# Shaping a nanobody against a bacterial phosphohistidine phosphatase

The target was a phosphohistidine phosphatase from Pseudomonadota, an enzyme that removes phosphate from histidine. All structures and binding outcomes described here were predicted computationally rather than measured.

Target sequence: MKRLTLLRHAKSSWGQPGLADHDRPLNQRGQHDAPLMARRLVTHDVRPSLIVTSSAKRARQTAKLLAREIGYPIEFMHTEKSLYLADPTTILEVIETQEDAFSDIIICCHNPGITDLANQLSGLAIDNVPTCGMVIITTDTDHWSEIASSARSFIGFDYPKKTQ

Starting nanobody: QVQLQESGGGLVQAGGSLRLSCAASGSISSRLFIGWYRQAPGKEREFVAAIIVNRLTLYRDSVKGRFTISRDNAKNTVYLQMNSLKPEDTAVYYCAALTLINGIYMLYWGQGTQVTVSS

Backbone model:
């Protein structure tokens, strides 16, 4: 059995002139929300054996804050350049190529690809995964390469402003 | 519990090579990262490289292309091939194993092996 958490990066800054989109950092709200959602992730019994993040600064910062909060050493995070603004097909390809020894994976990347993929894998009709929102899915397969063709279970959809 | 024993350190001239070994024993899971940290005098311990049994490798940026981590599962041993060594690579090198036990991430450490790179 494998567990997948699709995480949208936390809220970013629009602020600094001259920064490329790739290099935009988290804003103060994003810095607050990432540790909050890390603690909620723990209440969903998620314990990642691998955290994979887009190369975008806002995604790397979200993953780093989350990792620190749950005790995952930040040096064991994997940065995957193809996740930057990736469409759902590309995100799925990254998931399918992961080592089968990782039984619990977090993918931190961007909309709309993460919302579209969450719906494709869960069968739900989520309008929008908010910043720092997460969708948690399990699958019975022992092989990431089979996730799209295997039985999957929706576990939860959580985000910073969700009450209860 | 994981037990780790490093070997292969020594004195080498700049531009030279060394191969470090880390023999692992005890309760070892195939899901463990095993790797290397280093600590130079007066500095904090820093990550160098790590590997998991299925060959995902992670490197500190400053050693990419010069250092190669590998694993021999039959011998339960992790190697660090260090090429094009520089004086700034001088440090005690520690083998480390990352575990996840009862929801807690823990690093287990070896005793360290000295690497000295002379100019």
């Amino acid at each position: 059995m494998k567990r997948l958490t699709l995480l949208r990066h936390a809220k970013s800054s629009w602020g600094q002139p001259g920064l490329a989109d790739h290099d935009r950092p988290l804003n103060q709200r994003g810095q607050h929300d990432a540790p909050l959602m890390a603690r909620r992730l723990v209440t969903h019994d998620v314990r990642p054996s691998l955290i994979v993040t887009s190369s975008a600064k806002r995604a790397r910062q979200t993953a780093k804050l989350l990792a620190r909060e749950i005790g995952y050493p930040i040096e064991f995070m994997h940065t995957e350049k193809s996740l930057y603004l990736a469409d759902p097909t590309t995100i799925l390809e990254v998931i399918e190529t992961q080592e089968d020894a990782f039984s619990d994976i977090i993918i931190c990347c961007h909309n709309p690809g993460i919302t579209d993929l969450a719906n494709q894998l869960s069968g739900l009709a989520i309008d929008n995964v908010p910043t720092c929102g997460m969708v948690i899915i399990t699958t019975d397969t022992d092989h990431w390469s089979e996730i799209a063709s295997s039985a999957r279970s929706f576990i939860g959809f959580d985000y910073p402003k969700k009450t209860q | 519990q994981v037990q780790l024993q490093e070997s292969g350190g020594g004195l080498v001239q700049a531009g030279g090579s060394l191969r470090l070994s880390c023999a692992a024993s005890g309760s070892i899971s195939s899901r463990l990262f095993i790797g290397w940290y280093r600590q130079a005098p007066g500095k904090e311990r820093e990550f160098v490289a790590a590997i998991i049994v299925n060959r995902l490798t992670l490197y500190r940026d400053s050693v990419k292309g010069r250092f190669t981590i590998s694993r021999d599962n039959a011998k339960n041993t992790v190697y660090l091939q260090m090429n094009s060594l520089k004086p700034e690579d001088t440090a005690v090198y520690y083998c480390a194993a990352l575990t996840l036990i009862n929801g807690i991430y823990m690093l287990y450490w070896g005793q360290g092996t000295q690497v000295t790179v002379s100019s």

Residues are numbered sequentially along each chain, without an antibody numbering scheme. The target's site consisted mostly of loops, where nonpolar Pro73, Phe76 and Phe102 lay among charged Arg47, Glu75 and Glu99, with Leu50 and His78 contributed by strands. Each variant was compared with the current lead, initially the starting nanobody.

## CDR1 and the target's phenylalanines

With glycine in place of Phe33 in CDR1, the binder was predicted to outbind the starting design by a wide margin, and this variant became the current lead. The old ring had rested against the target's Phe76 and Phe102, whereas glycine only grazed Phe76. The binder's Phe47 lost the target's Phe76, but its Ile52 gained that contact, and its Val53 reached the target's Ala101 and Phe102. Removing the ring probably let CDR2 settle closer.

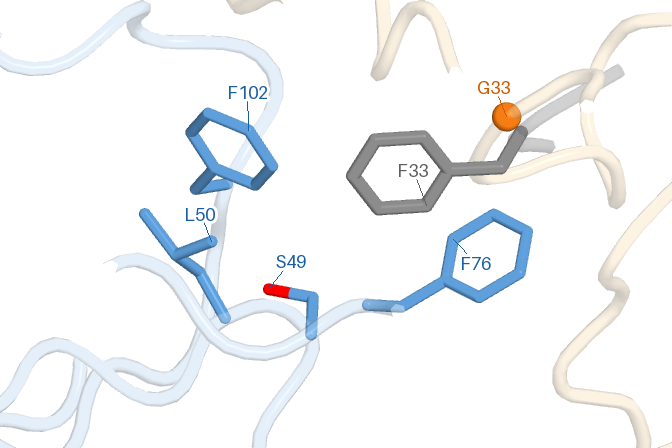
Glycine in place of Phe33, with the old side chain gray, the new residue orange and target residues, including Phe76 and Phe102, blue. Dashes in these pictures mark polar contacts in a single prediction; the description keeps to bonds found in a majority of the models.

For leucine in place of Gly33, the prediction was much weaker binding, so glycine stayed. Leucine restored packing against the target's Phe76 and Phe102, but the binder's Val53 left the target's Ala101, and its Asn54 and Arg55 lost their backbone hydrogen bonds to the target's Glu99. Bulk here, whether aromatic or aliphatic, seemed to come at CDR2's expense.

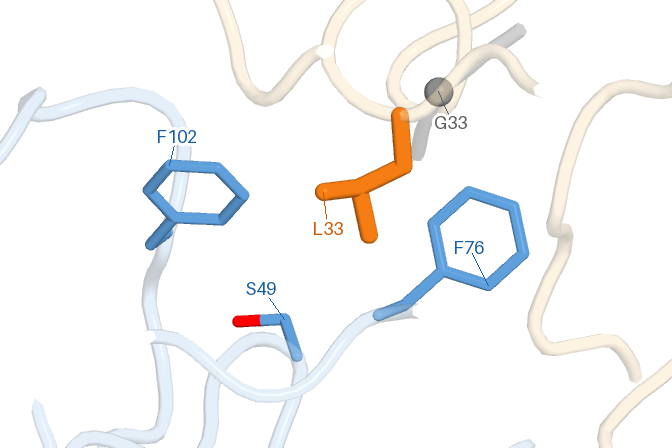
Leucine in place of Gly33, beside the target's Ser49, Phe76 and Phe102.

## Around the target's Pro73 to His78 stretch

With phenylalanine in place of Leu58 in CDR2, predicted binding fell sharply. Leucine had touched the target's Phe76 and His78, while the ring met Met77 and His78 instead. The backbone bonds from CDR2 to the target's Glu99 disappeared again, suggesting that the larger side chain displaced the loop.

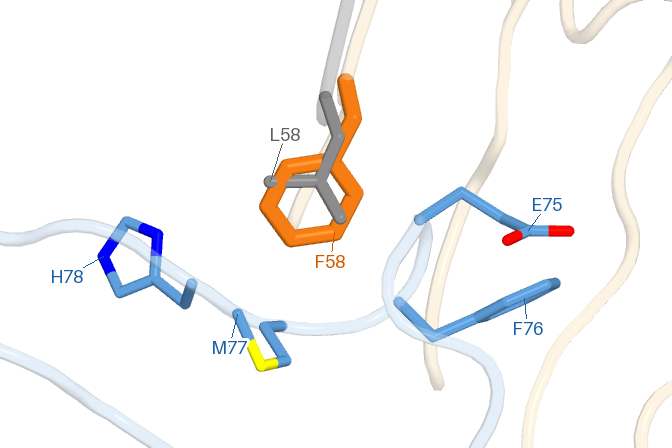
Phenylalanine in place of Leu58, near the target's Phe76, Met77 and His78.

With isoleucine in place of Leu107 in CDR3, the binder was expected to fall far short of the current lead. Leucine had spanned the target's Pro73 and Phe76, but isoleucine reached only Pro73. The binder also lost the hydrogen bond from its Tyr37 to the target's Glu75, and its Leu56 parted from the target's Leu50. The two isomers are similarly hydrophobic, so branching nearer the backbone probably spoiled the fit.

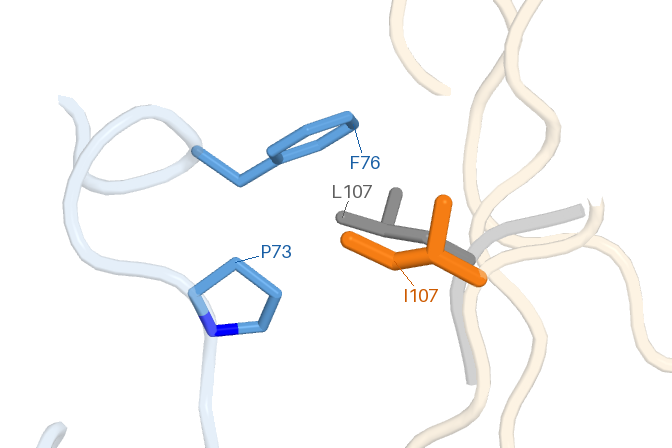
Isoleucine in place of Leu107, with the target's Pro73 and Phe76.

For asparagine in place of Leu58, the prediction was improved binding, and the swap was carried forward. Packing against the target's Phe76 and His78 gave way to hydrogen bonds with the backbone of its Glu75 and Met77. A compact amide can pair with exposed backbone groups, which neither leucine nor phenylalanine can do through its side chain, and this may explain the preference.

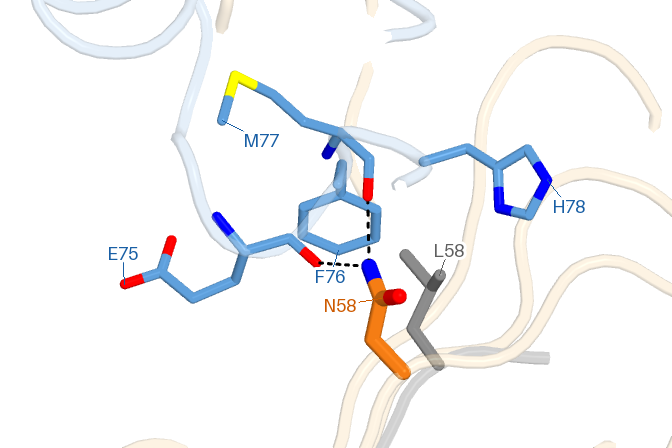
Asparagine in place of Leu58, alongside the target's Glu75 through His78.

With isoleucine in place of Leu56 in CDR2, computed binding stayed about level, and leucine was retained. Both side chains lay against the target's Leu50, His78 and Phe102, so this patch apparently accepted either shape. The binder's Tyr37 lost its hydrogen bond to the target's Glu75 at no evident cost.

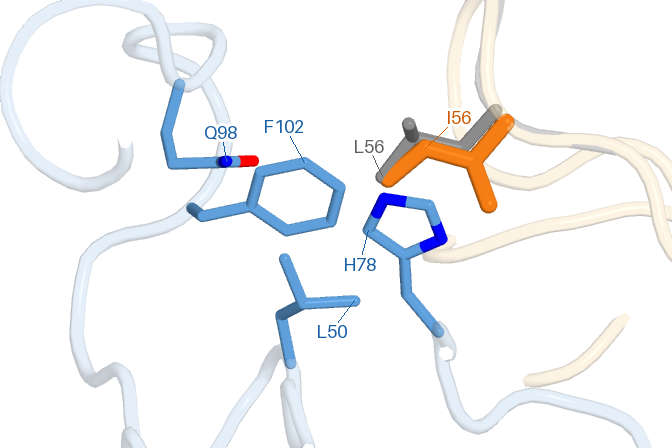
Isoleucine in place of Leu56, near the target's Leu50, His78 and Phe102.

## CDR3 and the target's Arg47 loop

With arginine in place of Gly103 in CDR3, the binder was predicted to roughly match the current lead, which kept its glycine. The backbone hydrogen bond to the target's Arg47 survived. The new side chain also leaned on that residue, formed a salt bridge with the target's Asp45 and bonded to the backbone of its Val46. The cost of ordering and desolvating a flexible, charged side chain may have offset these gains.

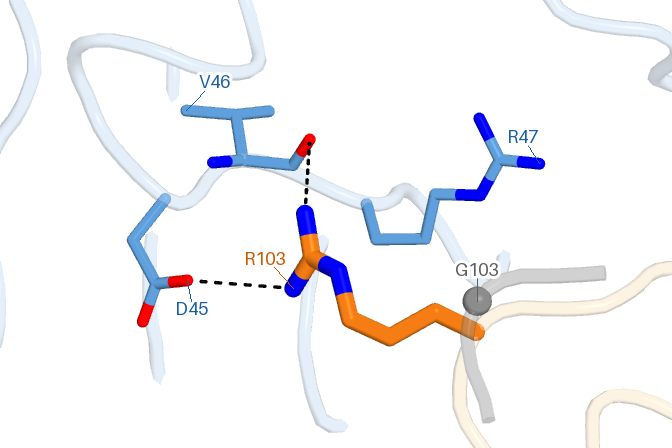
Arginine in place of Gly103, beside the target's Asp45, Val46 and Arg47.

For arginine in place of Tyr105 in CDR3, the prediction was greatly weakened binding. Tyrosine had nestled against the target's Arg47, Ile70, Gly71 and Tyr72 while hydrogen bonding to the backbone of Pro48. Arginine bonded to the target's backbone at Pro48, Ile70 and Gly71, but packed only against Tyr72. Although the binder's Leu32 gained the target's Phe102, CDR2 lost contacts with the target's Ala101 and Glu99. Extra hydrogen bonds apparently could not replace the ring's fit.

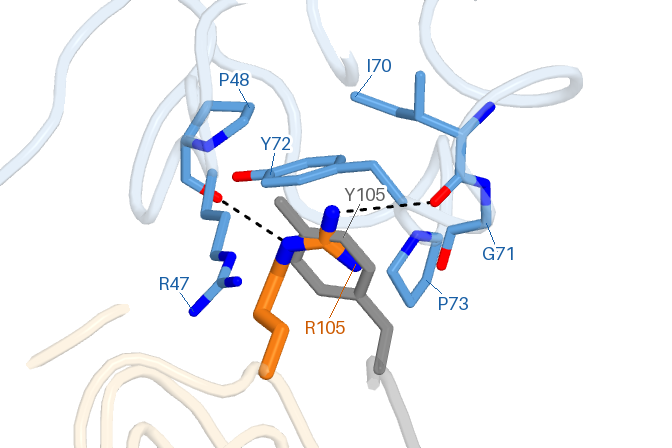
Arginine in place of Tyr105, among the target's Arg47, Pro48 and Ile70 through Pro73.

With tryptophan in place of Tyr105, modelled binding dropped steeply, so tyrosine remained. The larger ring lay against the target's Pro48, Ser49 and Tyr72, giving up the hydrogen bond and the packing with Arg47, Ile70 and Gly71. The binder's Leu32 shifted toward the target's Ala101 and Phe102, where CDR2 lost contacts. Together, these swaps suggested that the position needed tyrosine's combination of ring size and hydroxyl.

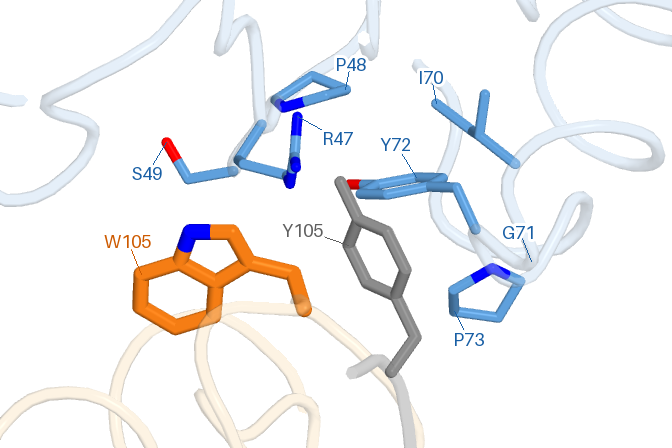
Tryptophan in place of Tyr105, near the target's Pro48, Ser49 and Tyr72.

## CDR2 and the target's Glu99 to Phe102 loop

With tryptophan in place of Ile52 in CDR2, the binder was expected to underperform the current lead substantially. Tryptophan kept isoleucine's contacts with the target's Phe76 and Phe102, added Leu50, Met77 and His78, and bonded to the backbone of Phe76. However, the binder's Asn54 traded its hydrogen bonds with the target's Glu99 for contact with Phe102, and the binder's Val53 left the target's Ala101. The bulky ring probably pushed its neighbours out of position.

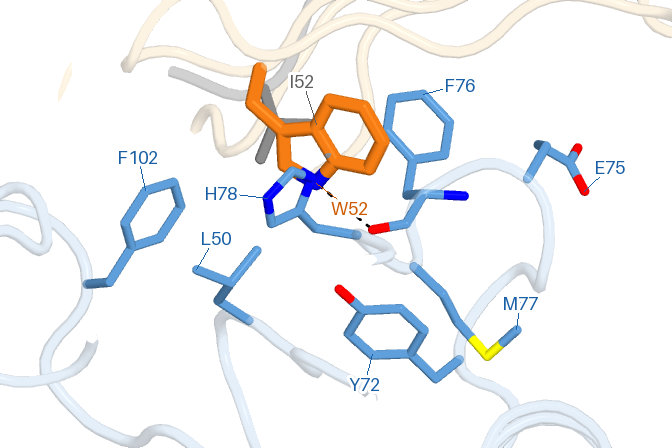
Tryptophan in place of Ile52, among the target's Leu50, Phe76, Met77, His78 and Phe102.

For glycine in place of Val53 in CDR2, the prediction was stronger binding, and this variant became the current lead. Valine had pressed against the target's Glu99, Ala101 and Phe102, whereas glycine merely brushed Glu99 and Phe102. The binder's Leu56 also lost the target's Leu50. These contacts did not explain the gain, though glycine's backbone freedom may have relaxed the loop.

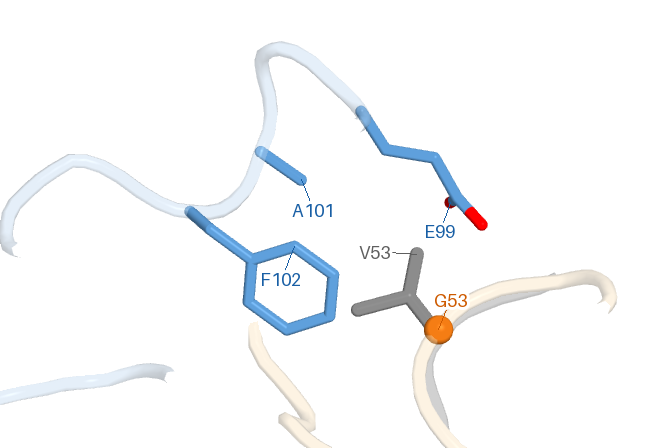
Glycine in place of Val53, beside the target's Glu99, Ala101 and Phe102.

## The base of CDR3

With lysine in place of Leu98, predicted binding held roughly steady, and the swap was set aside. Lysine preserved leucine's packing against the target's Pro73 and Phe76 and added hydrogen bonds to its Tyr72 and the backbone of its Ser49. Elsewhere, the binder's Leu32 gained the target's Phe102, while its Arg55 lost a bond to the target's Thr97 backbone. The new bonds may only have repaid the cost of partly burying a charge.

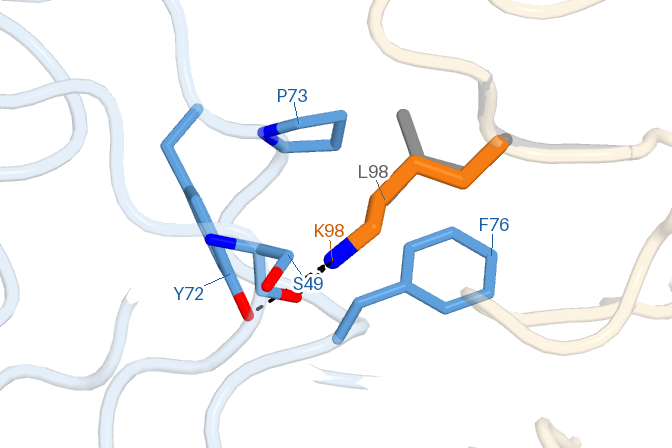
Lysine in place of Leu98, with the target's Ser49, Tyr72, Pro73 and Phe76.

With histidine in place of Leu98, the binder was predicted to be about equal to the current lead, so leucine stayed. Histidine likewise covered the target's Pro73 and Phe76, while the binder's Leu32 and Ile52 gained the target's Phe102 and His78, respectively. Quite different side chains seemed acceptable here when they preserved the original packing.

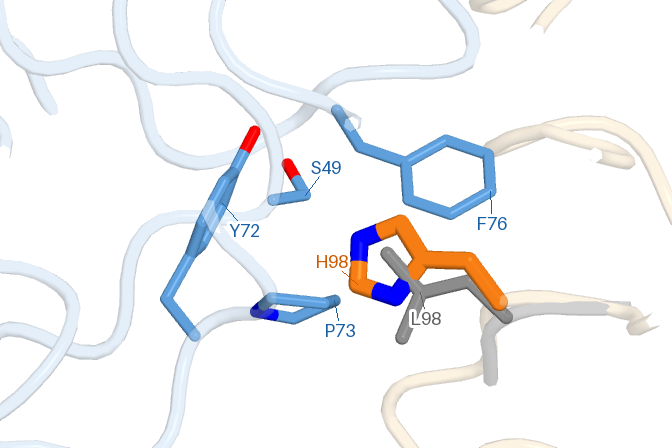
Histidine in place of Leu98, near the target's Pro73 and Phe76.

## Along CDR1

For isoleucine in place of Arg31, the prediction was essentially unchanged binding, and arginine was kept. Neither residue made lasting contact with the target, which probably explains the tolerance. The binder's Leu32, Leu56 and Leu100 picked up the target's Phe102, Leu50 and Ser49, respectively, without evident benefit.

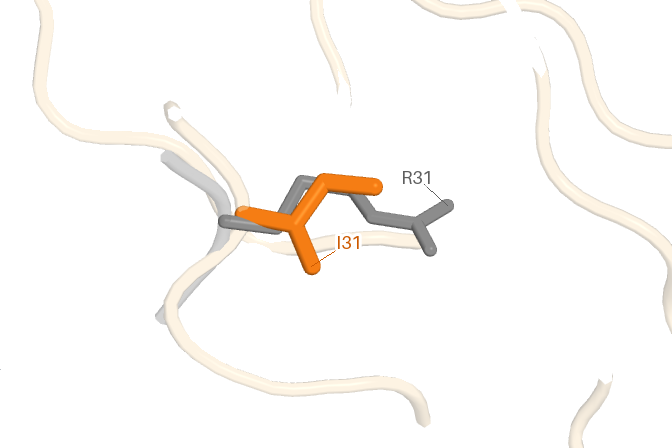
Isoleucine in place of Arg31, with no target residue close enough to draw.

With threonine in place of Ile34, computed binding stayed about level, and the current lead stood. Both residues only skimmed the target's Phe76, so the added polarity presumably mattered little to the interface.

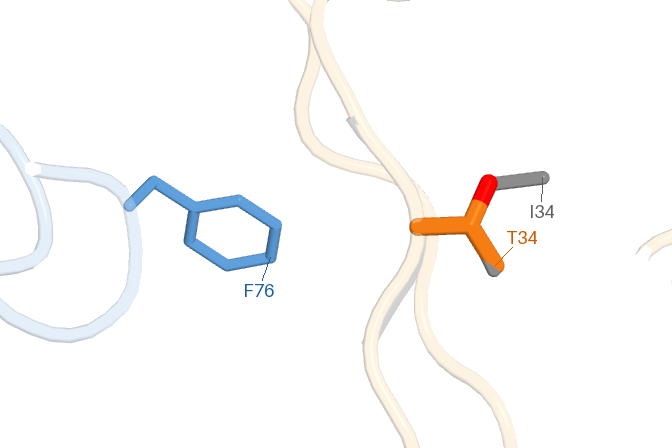
Threonine in place of Ile34, with the target's Phe76.

## The whole interface

The best design carried glycine in place of Phe33, glycine in place of Val53 and asparagine in place of Leu58. It was predicted to bind far better than the starting nanobody, and its interface was modelled with confidence.

Final nanobody: QVQLQESGGGLVQAGGSLRLSCAASGSISSRLGIGWYRQAPGKEREFVAAIIGNRLTNYRDSVKGRFTISRDNAKNTVYLQMNSLKPEDTAVYYCAALTLINGIYMLYWGQGTQVTVSS

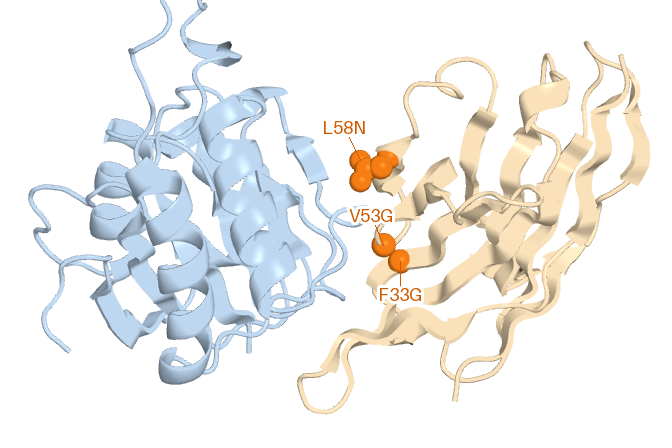
The final complex, with the target pale blue, the binder pale orange and the side chains that differ from the start as orange spheres.

The predictions favored a binder that surrounded the target's Phe76 with modest nonpolar side chains: Ala50, Ile52, Leu98 and Leu107. They also favored the binder's Tyr105 against the target's Arg47 and Tyr72 loops, and its Asn58 paired with the target's backbone at Glu75 and Met77. Glycine was preferred at binder positions 33 and 53, in an arrangement where the binder's Asn54 and Arg55 hydrogen bonded to the target's Glu99. Binder positions 31, 34, 56, 98 and 103 tolerated the swaps tried.

The predictions argued against bulk at binder position 33, large rings at 52 or 58, isoleucine at 107, and arginine or tryptophan at 105. Added local contacts were a poor trade whenever CDR2 lost its hydrogen bonds to the target's Glu99.